Designing a minibinder against bacterial ribosomal protein uS15

The chemical problem at this site on the small ribosomal subunit protein uS15 was to cover a helical surface in which hydrophobic side chains lie among many arginines and lysines. A binder had to bury the nonpolar parts while leaving the charged groups with partners or with water. Every structure and binding outcome here came from prediction, and nothing was measured.

Target sequence: MVMTAAQKSQVIEEHKKHEGDTGSPEVQVALLTARIEYLTGHFKTHTKDYHSRTGLLKLVGQRRKLLNYLKKVDVQRYRDLIAKLGIRK

Starting binder, 94 residues: SVAQKLKDALITFLTGIPQERPVEAIENFLNIMEKYAKTEEDRKTIRRIRKMFEKWKKDEEDNELYIKILREIFDLHVSQLNEAEEAERRAAHQ

This is the structural model for those sequences.
Amino acid sequence: MVMTAAQKSQVIEEHKKHEGDTGSPEVQVALLTARIEYLTGHFKTHTKDYHSRTGLLKLVGQRRKLLNYLKKVDVQRYRDLIAKLGIRK
Amino acid sequence: SVAQKLKDALITFLTGIPQERPVEAIENFLNIMEKYAKTEEDRKTIRRIRKMFEKWKKDEEDNELYIKILREIFDLHVSQLNEAEEAERRAAHQ
């Protein structure tokens, strides 16, 4: 999945912690979540796409590392983020 | 059909693993794949995956093992789906 510059900017704007934030765990997790959701939808019609499977596993691993990191360093930011993104539901 | 049930199970699995409780998502998918396993090789593969999964549940921060488990599950699912689609194709050809 390739995000457009506009899509990326919208995700950053919705999740930034302050003006200019493009790399916080919240922004990174939000970007990864959008890419994961796109790939999950892609598999509804392309169930055996092996190349997208590898990409999906990479994104899932990256996001899990960031979420685990955030949970360790600031559990309230972690809880707010997963609620905002709907991860727990 | 078995093929459609395996496709639906994959989507449920993919929706579950990034969302909330990957333990439940993995257990449910393994149960479905075991239900439709036709060969002893598939059953052996499922037992191996379950063993890795039990180990991972004791140390859920082991991300390398987690991704290995997911890769093994995907490989098995594709094999089962191909088998189910071939069986449907043969049944339709009378």

The starting design met the target mainly through helices 1 and 4 and two loops. All changes were made in the binder.

Trial 1. V to A at position 78 sent computed binding up sharply, and this design became the running best. Both side chains packed against target Y50 from helix 4, while helix 1 traded contacts with target F43 and L56 for others at E37, T40 and T47. Alanine may have let the binder settle more comfortably against the tyrosine.

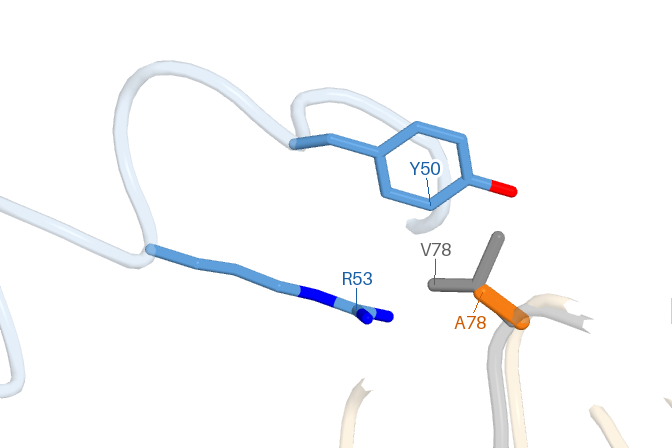
V to A at position 78 beside target Y50 and R53, with the old side chain gray, the new one orange and target residues blue. Throughout, dashed lines are the polar contacts of just the one model drawn; the text follows the consensus of the predictions, so the two can differ.

Trial 2. I to V at position 67 and L to F at position 81 lowered predicted affinity, and neither was kept. In helix 4, isoleucine had packed on target V60 and G61, whereas valine only grazed L57 and G61. Phenylalanine made fuller contact than leucine, at target T47 and K48, but that may not have offset the looser hydrophobic fit at 67.

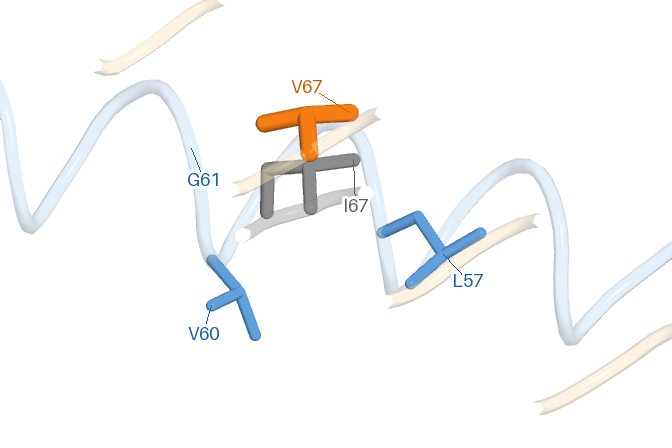
I to V at position 67, with target L57, V60 and G61.

Trial 3. P to I at position 18 and E to D at position 61 ranked higher, and both entered the running best. Like proline, isoleucine in helix 1 packed on target I36, E37 and T40 and made a backbone hydrogen bond to R63. Either acid at loop position 61 only brushed target N68 and K72. Binder I11 and L14 regained target F43 and L56, respectively, suggesting a better-seated helix, though neither change could be credited alone.

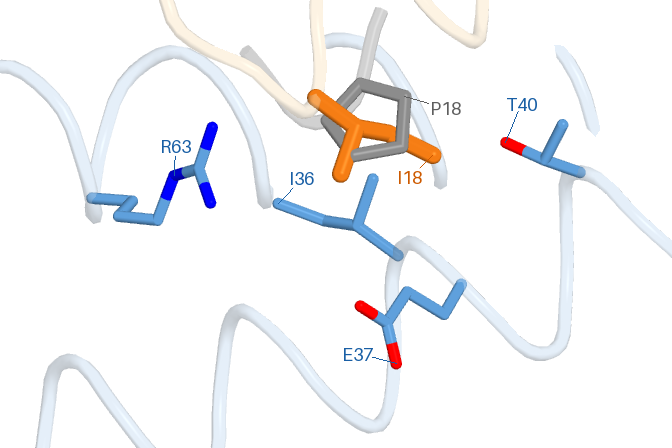
P to I at position 18, with target I36, E37, T40 and R63.

Trial 4. R to K at position 21 left computed binding essentially level, so arginine stayed. The loop residue kept its contact with target R88 and lost K89, which apparently mattered little.

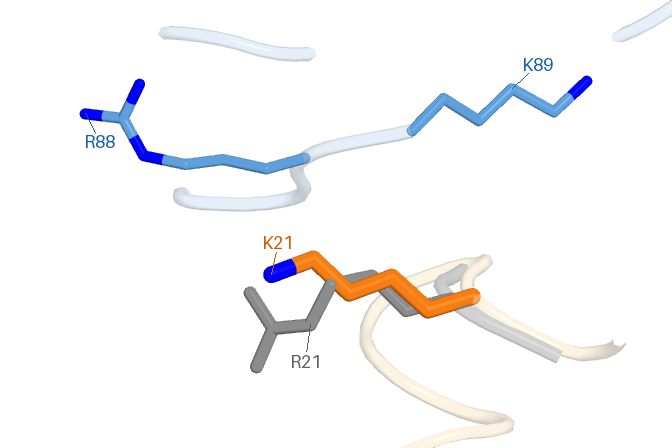
R to K at position 21, with target R88 and K89.

Trial 5. R to K at position 71 and L to H at position 81 underperformed in silico and were dropped. Both sat in helix 4. Lysine packed on target L57 as arginine had, but histidine made no lasting contact where leucine had rested on target K48. Lost packing along that lysine's hydrocarbon stem was one plausible cost.

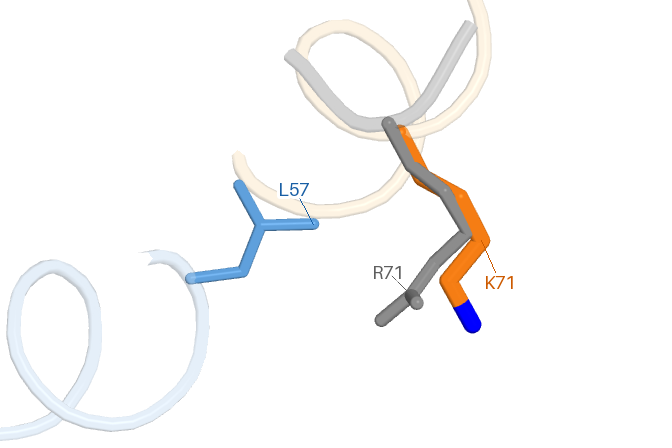
R to K at position 71, with target L57.

Trial 6. E to D at position 60 and L to H at position 70 brought computed binding down, leaving the running best in place. Loop residue 60 kept its backbone hydrogen bond to target R64, and position 70 in helix 4 still touched target L57. A polar imidazole probably suited that leucine less well, although the shorter acid could also have contributed.

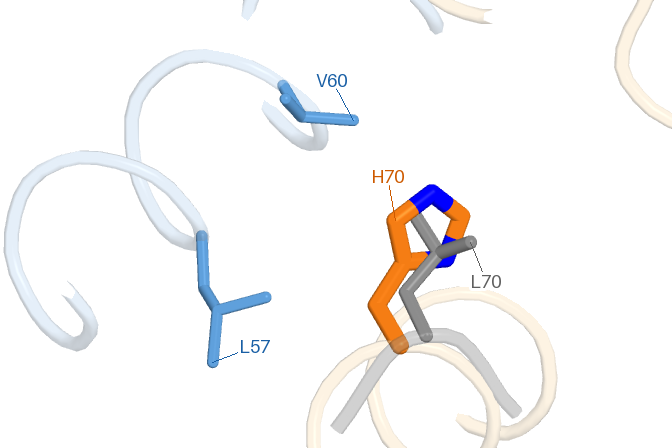
L to H at position 70, with target L57 and V60.

Trial 7. I to E at position 18 and R to E at position 21 made little difference to predicted affinity and were not kept. Binder E18 retained target I36 and the backbone bond to R63, and its new hydrogen bond to T40 may have balanced sitting near the like charge of E37. Binder E21 scarcely reached target R88 and K89, so the complementary charge found little use.

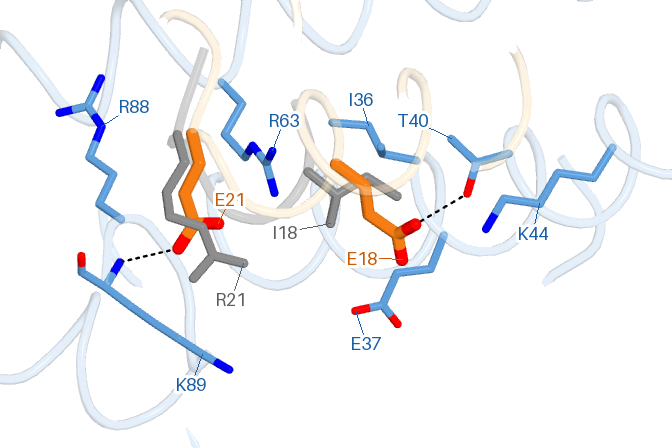
I to E at position 18 and R to E at position 21, with target I36, E37, T40, R63, R88 and K89.

Trial 8. With Q to E at position 19 and E to Q at position 20, the design ranked about level, and the running best stood. Position 19, ending helix 1, kept its backbone hydrogen bond with target R88. Loop position 20 lost its salt bridges to target R63 and R64 but packed on L67 and I87, hinting that those ion pairs were dispensable.

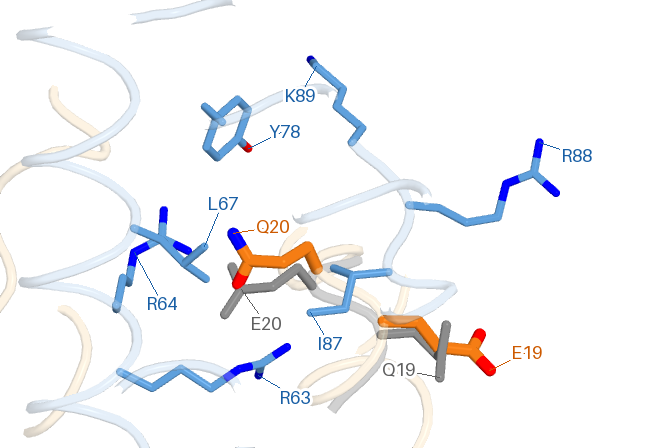
Q to E at position 19 and E to Q at position 20, with target R63, R64, L67, I87 and R88.

Trial 9. R to A at position 21 and D to N at position 61 were computed to be unfavorable and were discarded. Alanine hardly reached target R88 and lost K89, while asparagine gave up a faint contact with target K72. Reduced loop contact or the loss of an acid near that lysine could have been responsible.

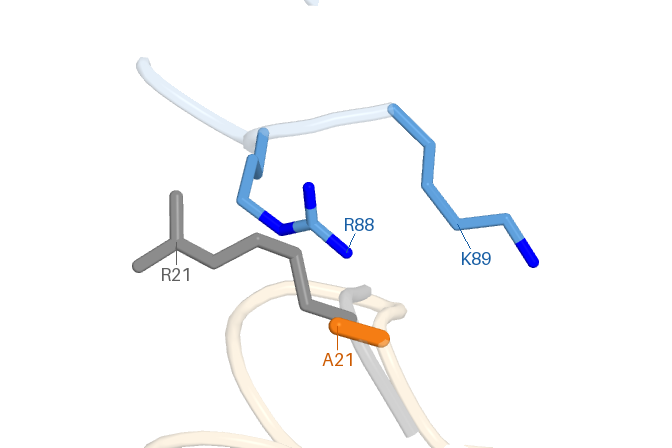
R to A at position 21, with target R88 and K89.

Trial 10. I to V at position 18 and E to V at position 20 raised predicted affinity, and the pair joined the running best. Binder V18 lost target T40 but held I36, E37 and the backbone bond to R63. Binder V20 exchanged the salt bridges for packing on target L67, I82 and L85, while binder Q19 and R21 hydrogen-bonded to the target backbone at R88 and G86. Covering that hydrophobic patch plausibly helped, although the changes were not separated.

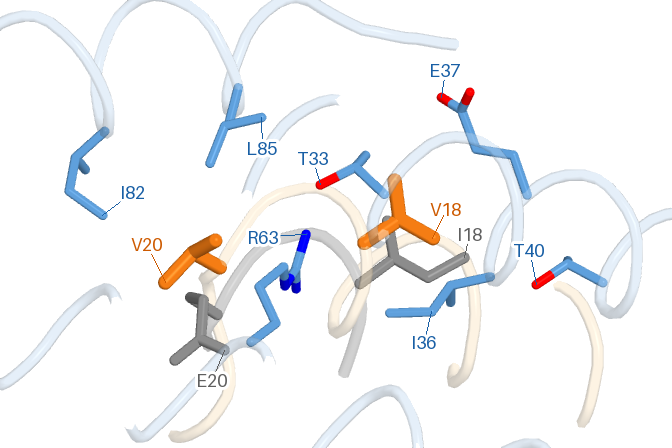
I to V at position 18 and E to V at position 20, with target I36, E37, T40, R63, I82 and L85.

Trial 11. F to Y at position 74 and A to K at position 78 ranked far lower and were rejected. In helix 4, phenylalanine had packed on target R53, L56 and L57, with a backbone hydrogen bond to R53. Tyrosine lost that bond and both leucines, touching Y50 and R53 instead. Lysine still met target Y50, but its bulk may have crowded a spot where alanine had been favored over valine.

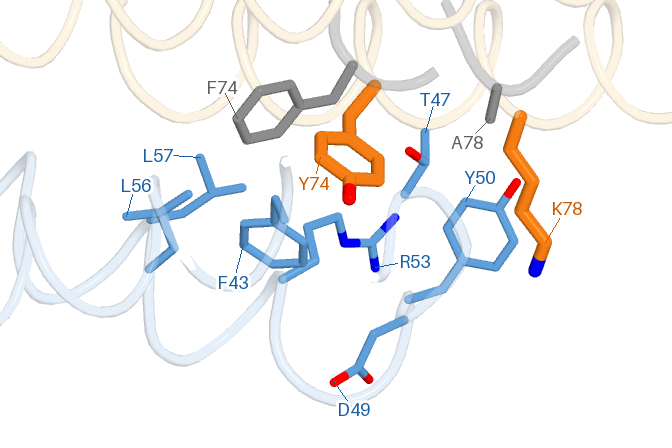
F to Y at position 74 and A to K at position 78, with target Y50, R53, L56 and L57.

Trial 12. L to M at position 14 and E to Y at position 60 drove computed binding down steeply, so both were dropped. Methionine in helix 1 kept target T40 and L56 but lost F43, suggesting a poorer fit than leucine. Tyrosine preserved the backbone bond to target R64 while removing an acid from a basic neighborhood.

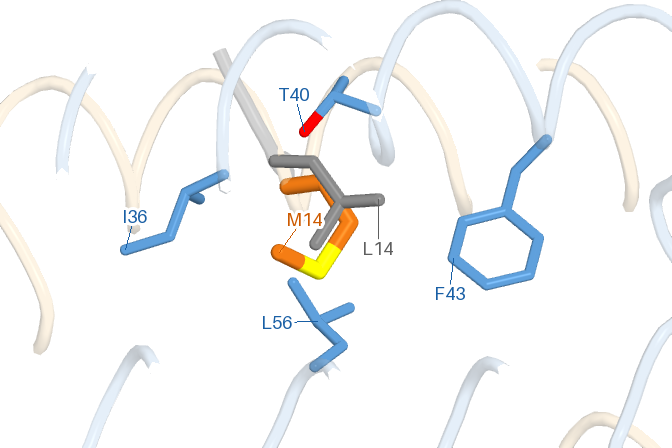
L to M at position 14, with target I36, T40, F43 and L56.

Trial 13. After L to I at position 14 and Y to E at position 66, predicted affinity was much lower, and neither was retained. Isoleucine touched the same target T40, F43 and L56, while glutamate in helix 4 replaced aromatic packing on target R64 with a salt bridge. Binder I17 lost target V60 and R63. Altered branching at 14 or removal of the ring at 66 may have unsettled the fit.

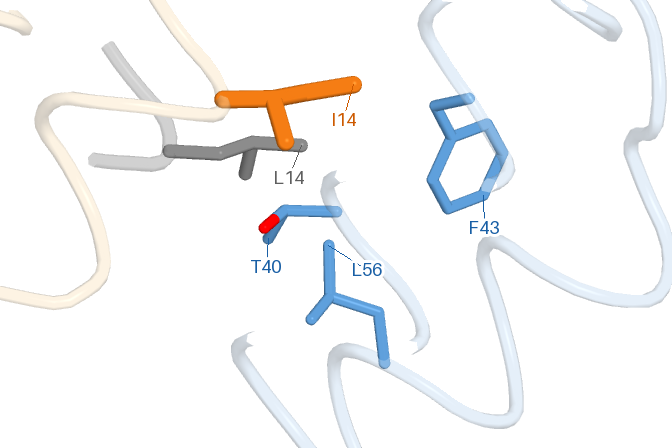
L to I at position 14, with target T40, F43 and L56.

Trial 14. R to E at position 21 and N to D at position 82 underperformed in silico and were set aside. Aspartate in helix 4 turned a hydrogen bond with target K48 into a salt bridge. Glutamate touched target K89 but gave up arginine's bond to the G86 backbone, and binder I17 again lost its contacts. The exposed ion pair perhaps repaid too little of those losses.

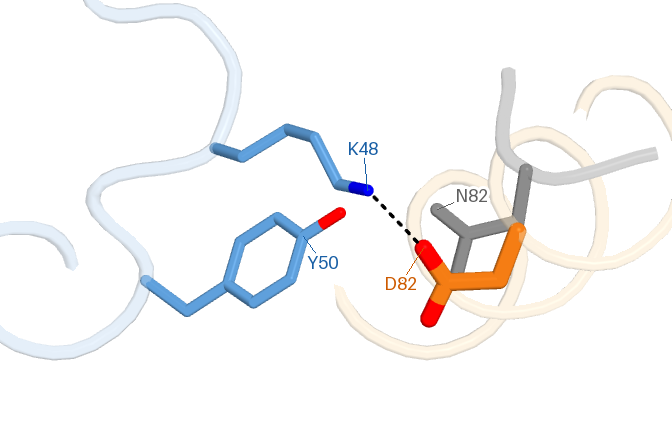
N to D at position 82, with target K48 and Y50.

Trial 15. I to Y at position 17 and V to W at position 18 were computed to be strongly unfavorable and were not adopted. The binder shifted on the target. Tyrosine lost isoleucine's packing on target V60 and backbone bond to R63, and tryptophan moved from target I36 and E37 to L56 and V60. The rings seemed too large for this stretch of helix 1.

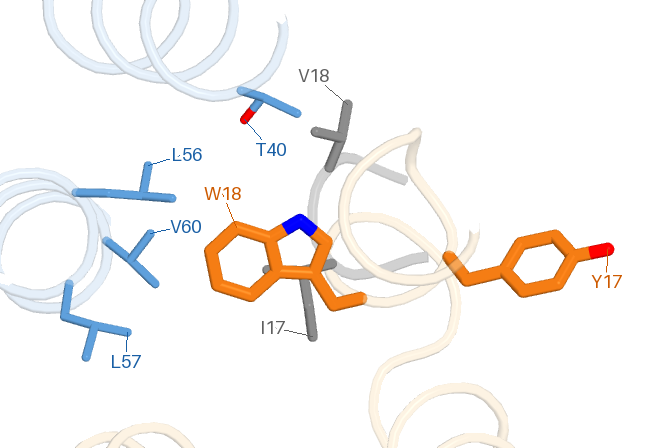
I to Y at position 17 and V to W at position 18, with the old binder laid onto the new pose beside target T40, L56, L57 and V60.

Trial 16. V to F at position 18 alone ranked far lower, and valine stayed. Phenylalanine reached target I36, T40, L56 and V60, but binder I17 lost V60 and its backbone bond to R63. The ring appeared to displace its neighbor, so wider contact by one residue came at a cost.

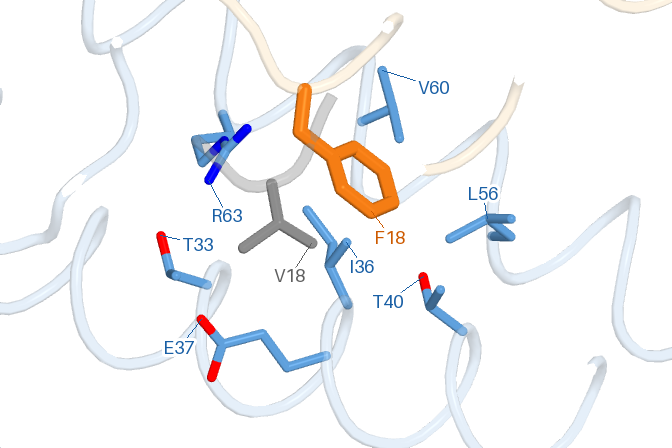
V to F at position 18, with target I36, E37, T40, L56, V60 and R63.

Trial 17. L to E at position 10 cut predicted affinity sharply and was discarded. Leucine in helix 1 had only skimmed target F43, T47 and R53, and glutamate skimmed T47 alone. Such light contacts did not explain the drop, though a charge beside the hydrophobic interface may have been costly.

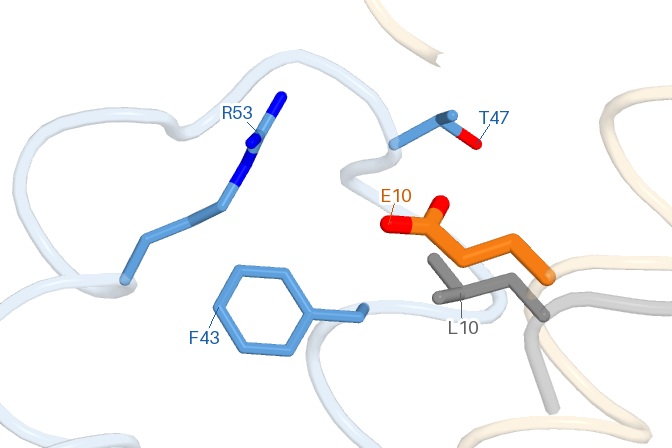
L to E at position 10, with target F43, T47 and R53.

Trial 18. With I to T at position 11 and I to Q at position 67, computed binding went down a long way, and both isoleucines stayed. Threonine in helix 1 kept target K44 but lost F43. Glutamine traded packing on target V60 and G61 for a hydrogen bond to the L57 backbone, probably a poor return for the nonpolar cover removed.

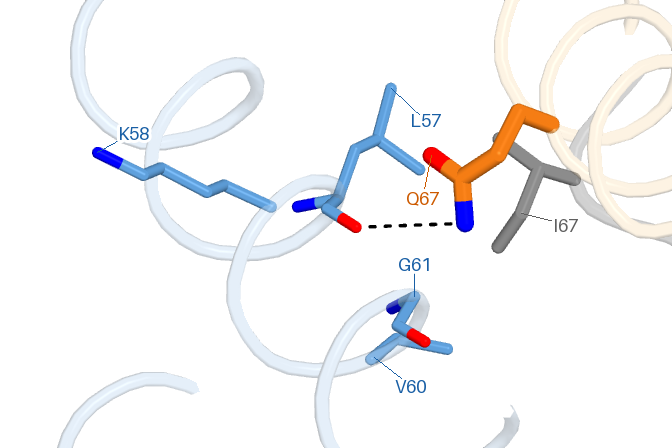
I to Q at position 67, with target L57, K58, V60 and G61.

Trial 19. W to Q at position 56 ranked lower and was not kept. Both residues in helix 3 made only marginal contact with target R64, so direct contacts offered little explanation. Tryptophan may have supported the binder's own fold.

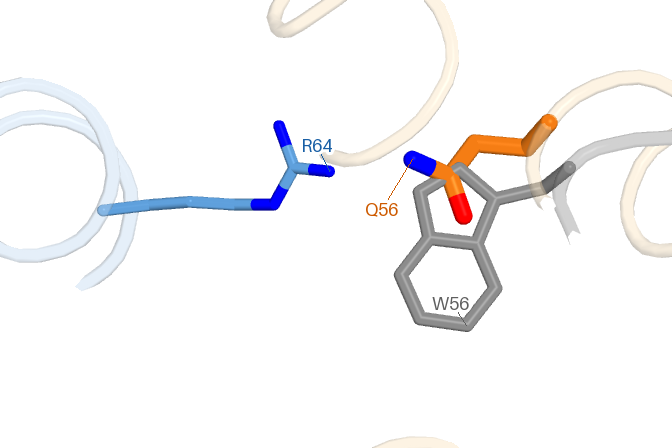
W to Q at position 56, with target R64.

The best design overall came from trial 10 and far outperformed the start in silico, with a confidently predicted interface. It carried P to V at position 18, E to V at 20, E to D at 61 and V to A at 78.

Final sequence: SVAQKLKDALITFLTGIVQVRPVEAIENFLNIMEKYAKTEEDRKTIRRIRKMFEKWKKDEDDNELYIKILREIFDLHASQLNEAEEAERRAAHQ

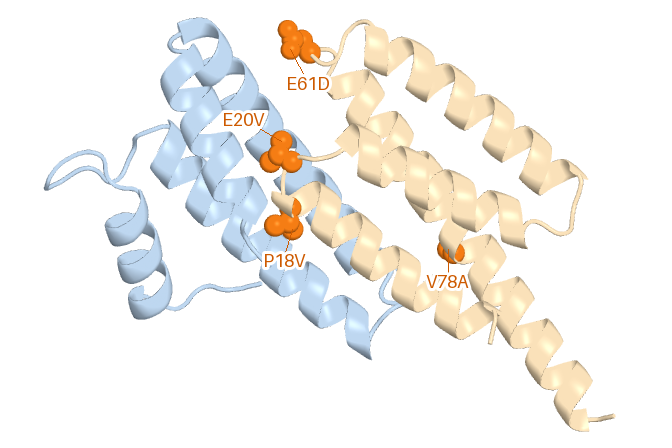
The final complex, with the target pale blue, the binder pale orange and side chains that differ from the start as orange spheres.

For this target, the predictions favored a closely fitted nonpolar face. Binder I11, L14 and I17 in helix 1 and I67, L70 and F74 in helix 4 covered target F43, L56, L57 and V60, and binder L10 was better left nonpolar. The preferred design had alanine at 78 against target Y50, a compact residue at 18 beside target I36, and valine at 20 on target L67, I82 and L85. Around these, binder Y66 lay on target R64, D61 and E85 paired with target K71 and K48, and the backbone at 17 and 18 bonded to target R63.

The predictions argued against aromatic bulk at 18, polar replacements on the hydrophobic face, removing W56, and giving up packing or backbone bonds for a salt bridge. Many of these preferences rested on paired changes, and the clearest single-change evidence was for A78, L10, W56 and keeping phenylalanine out of position 18.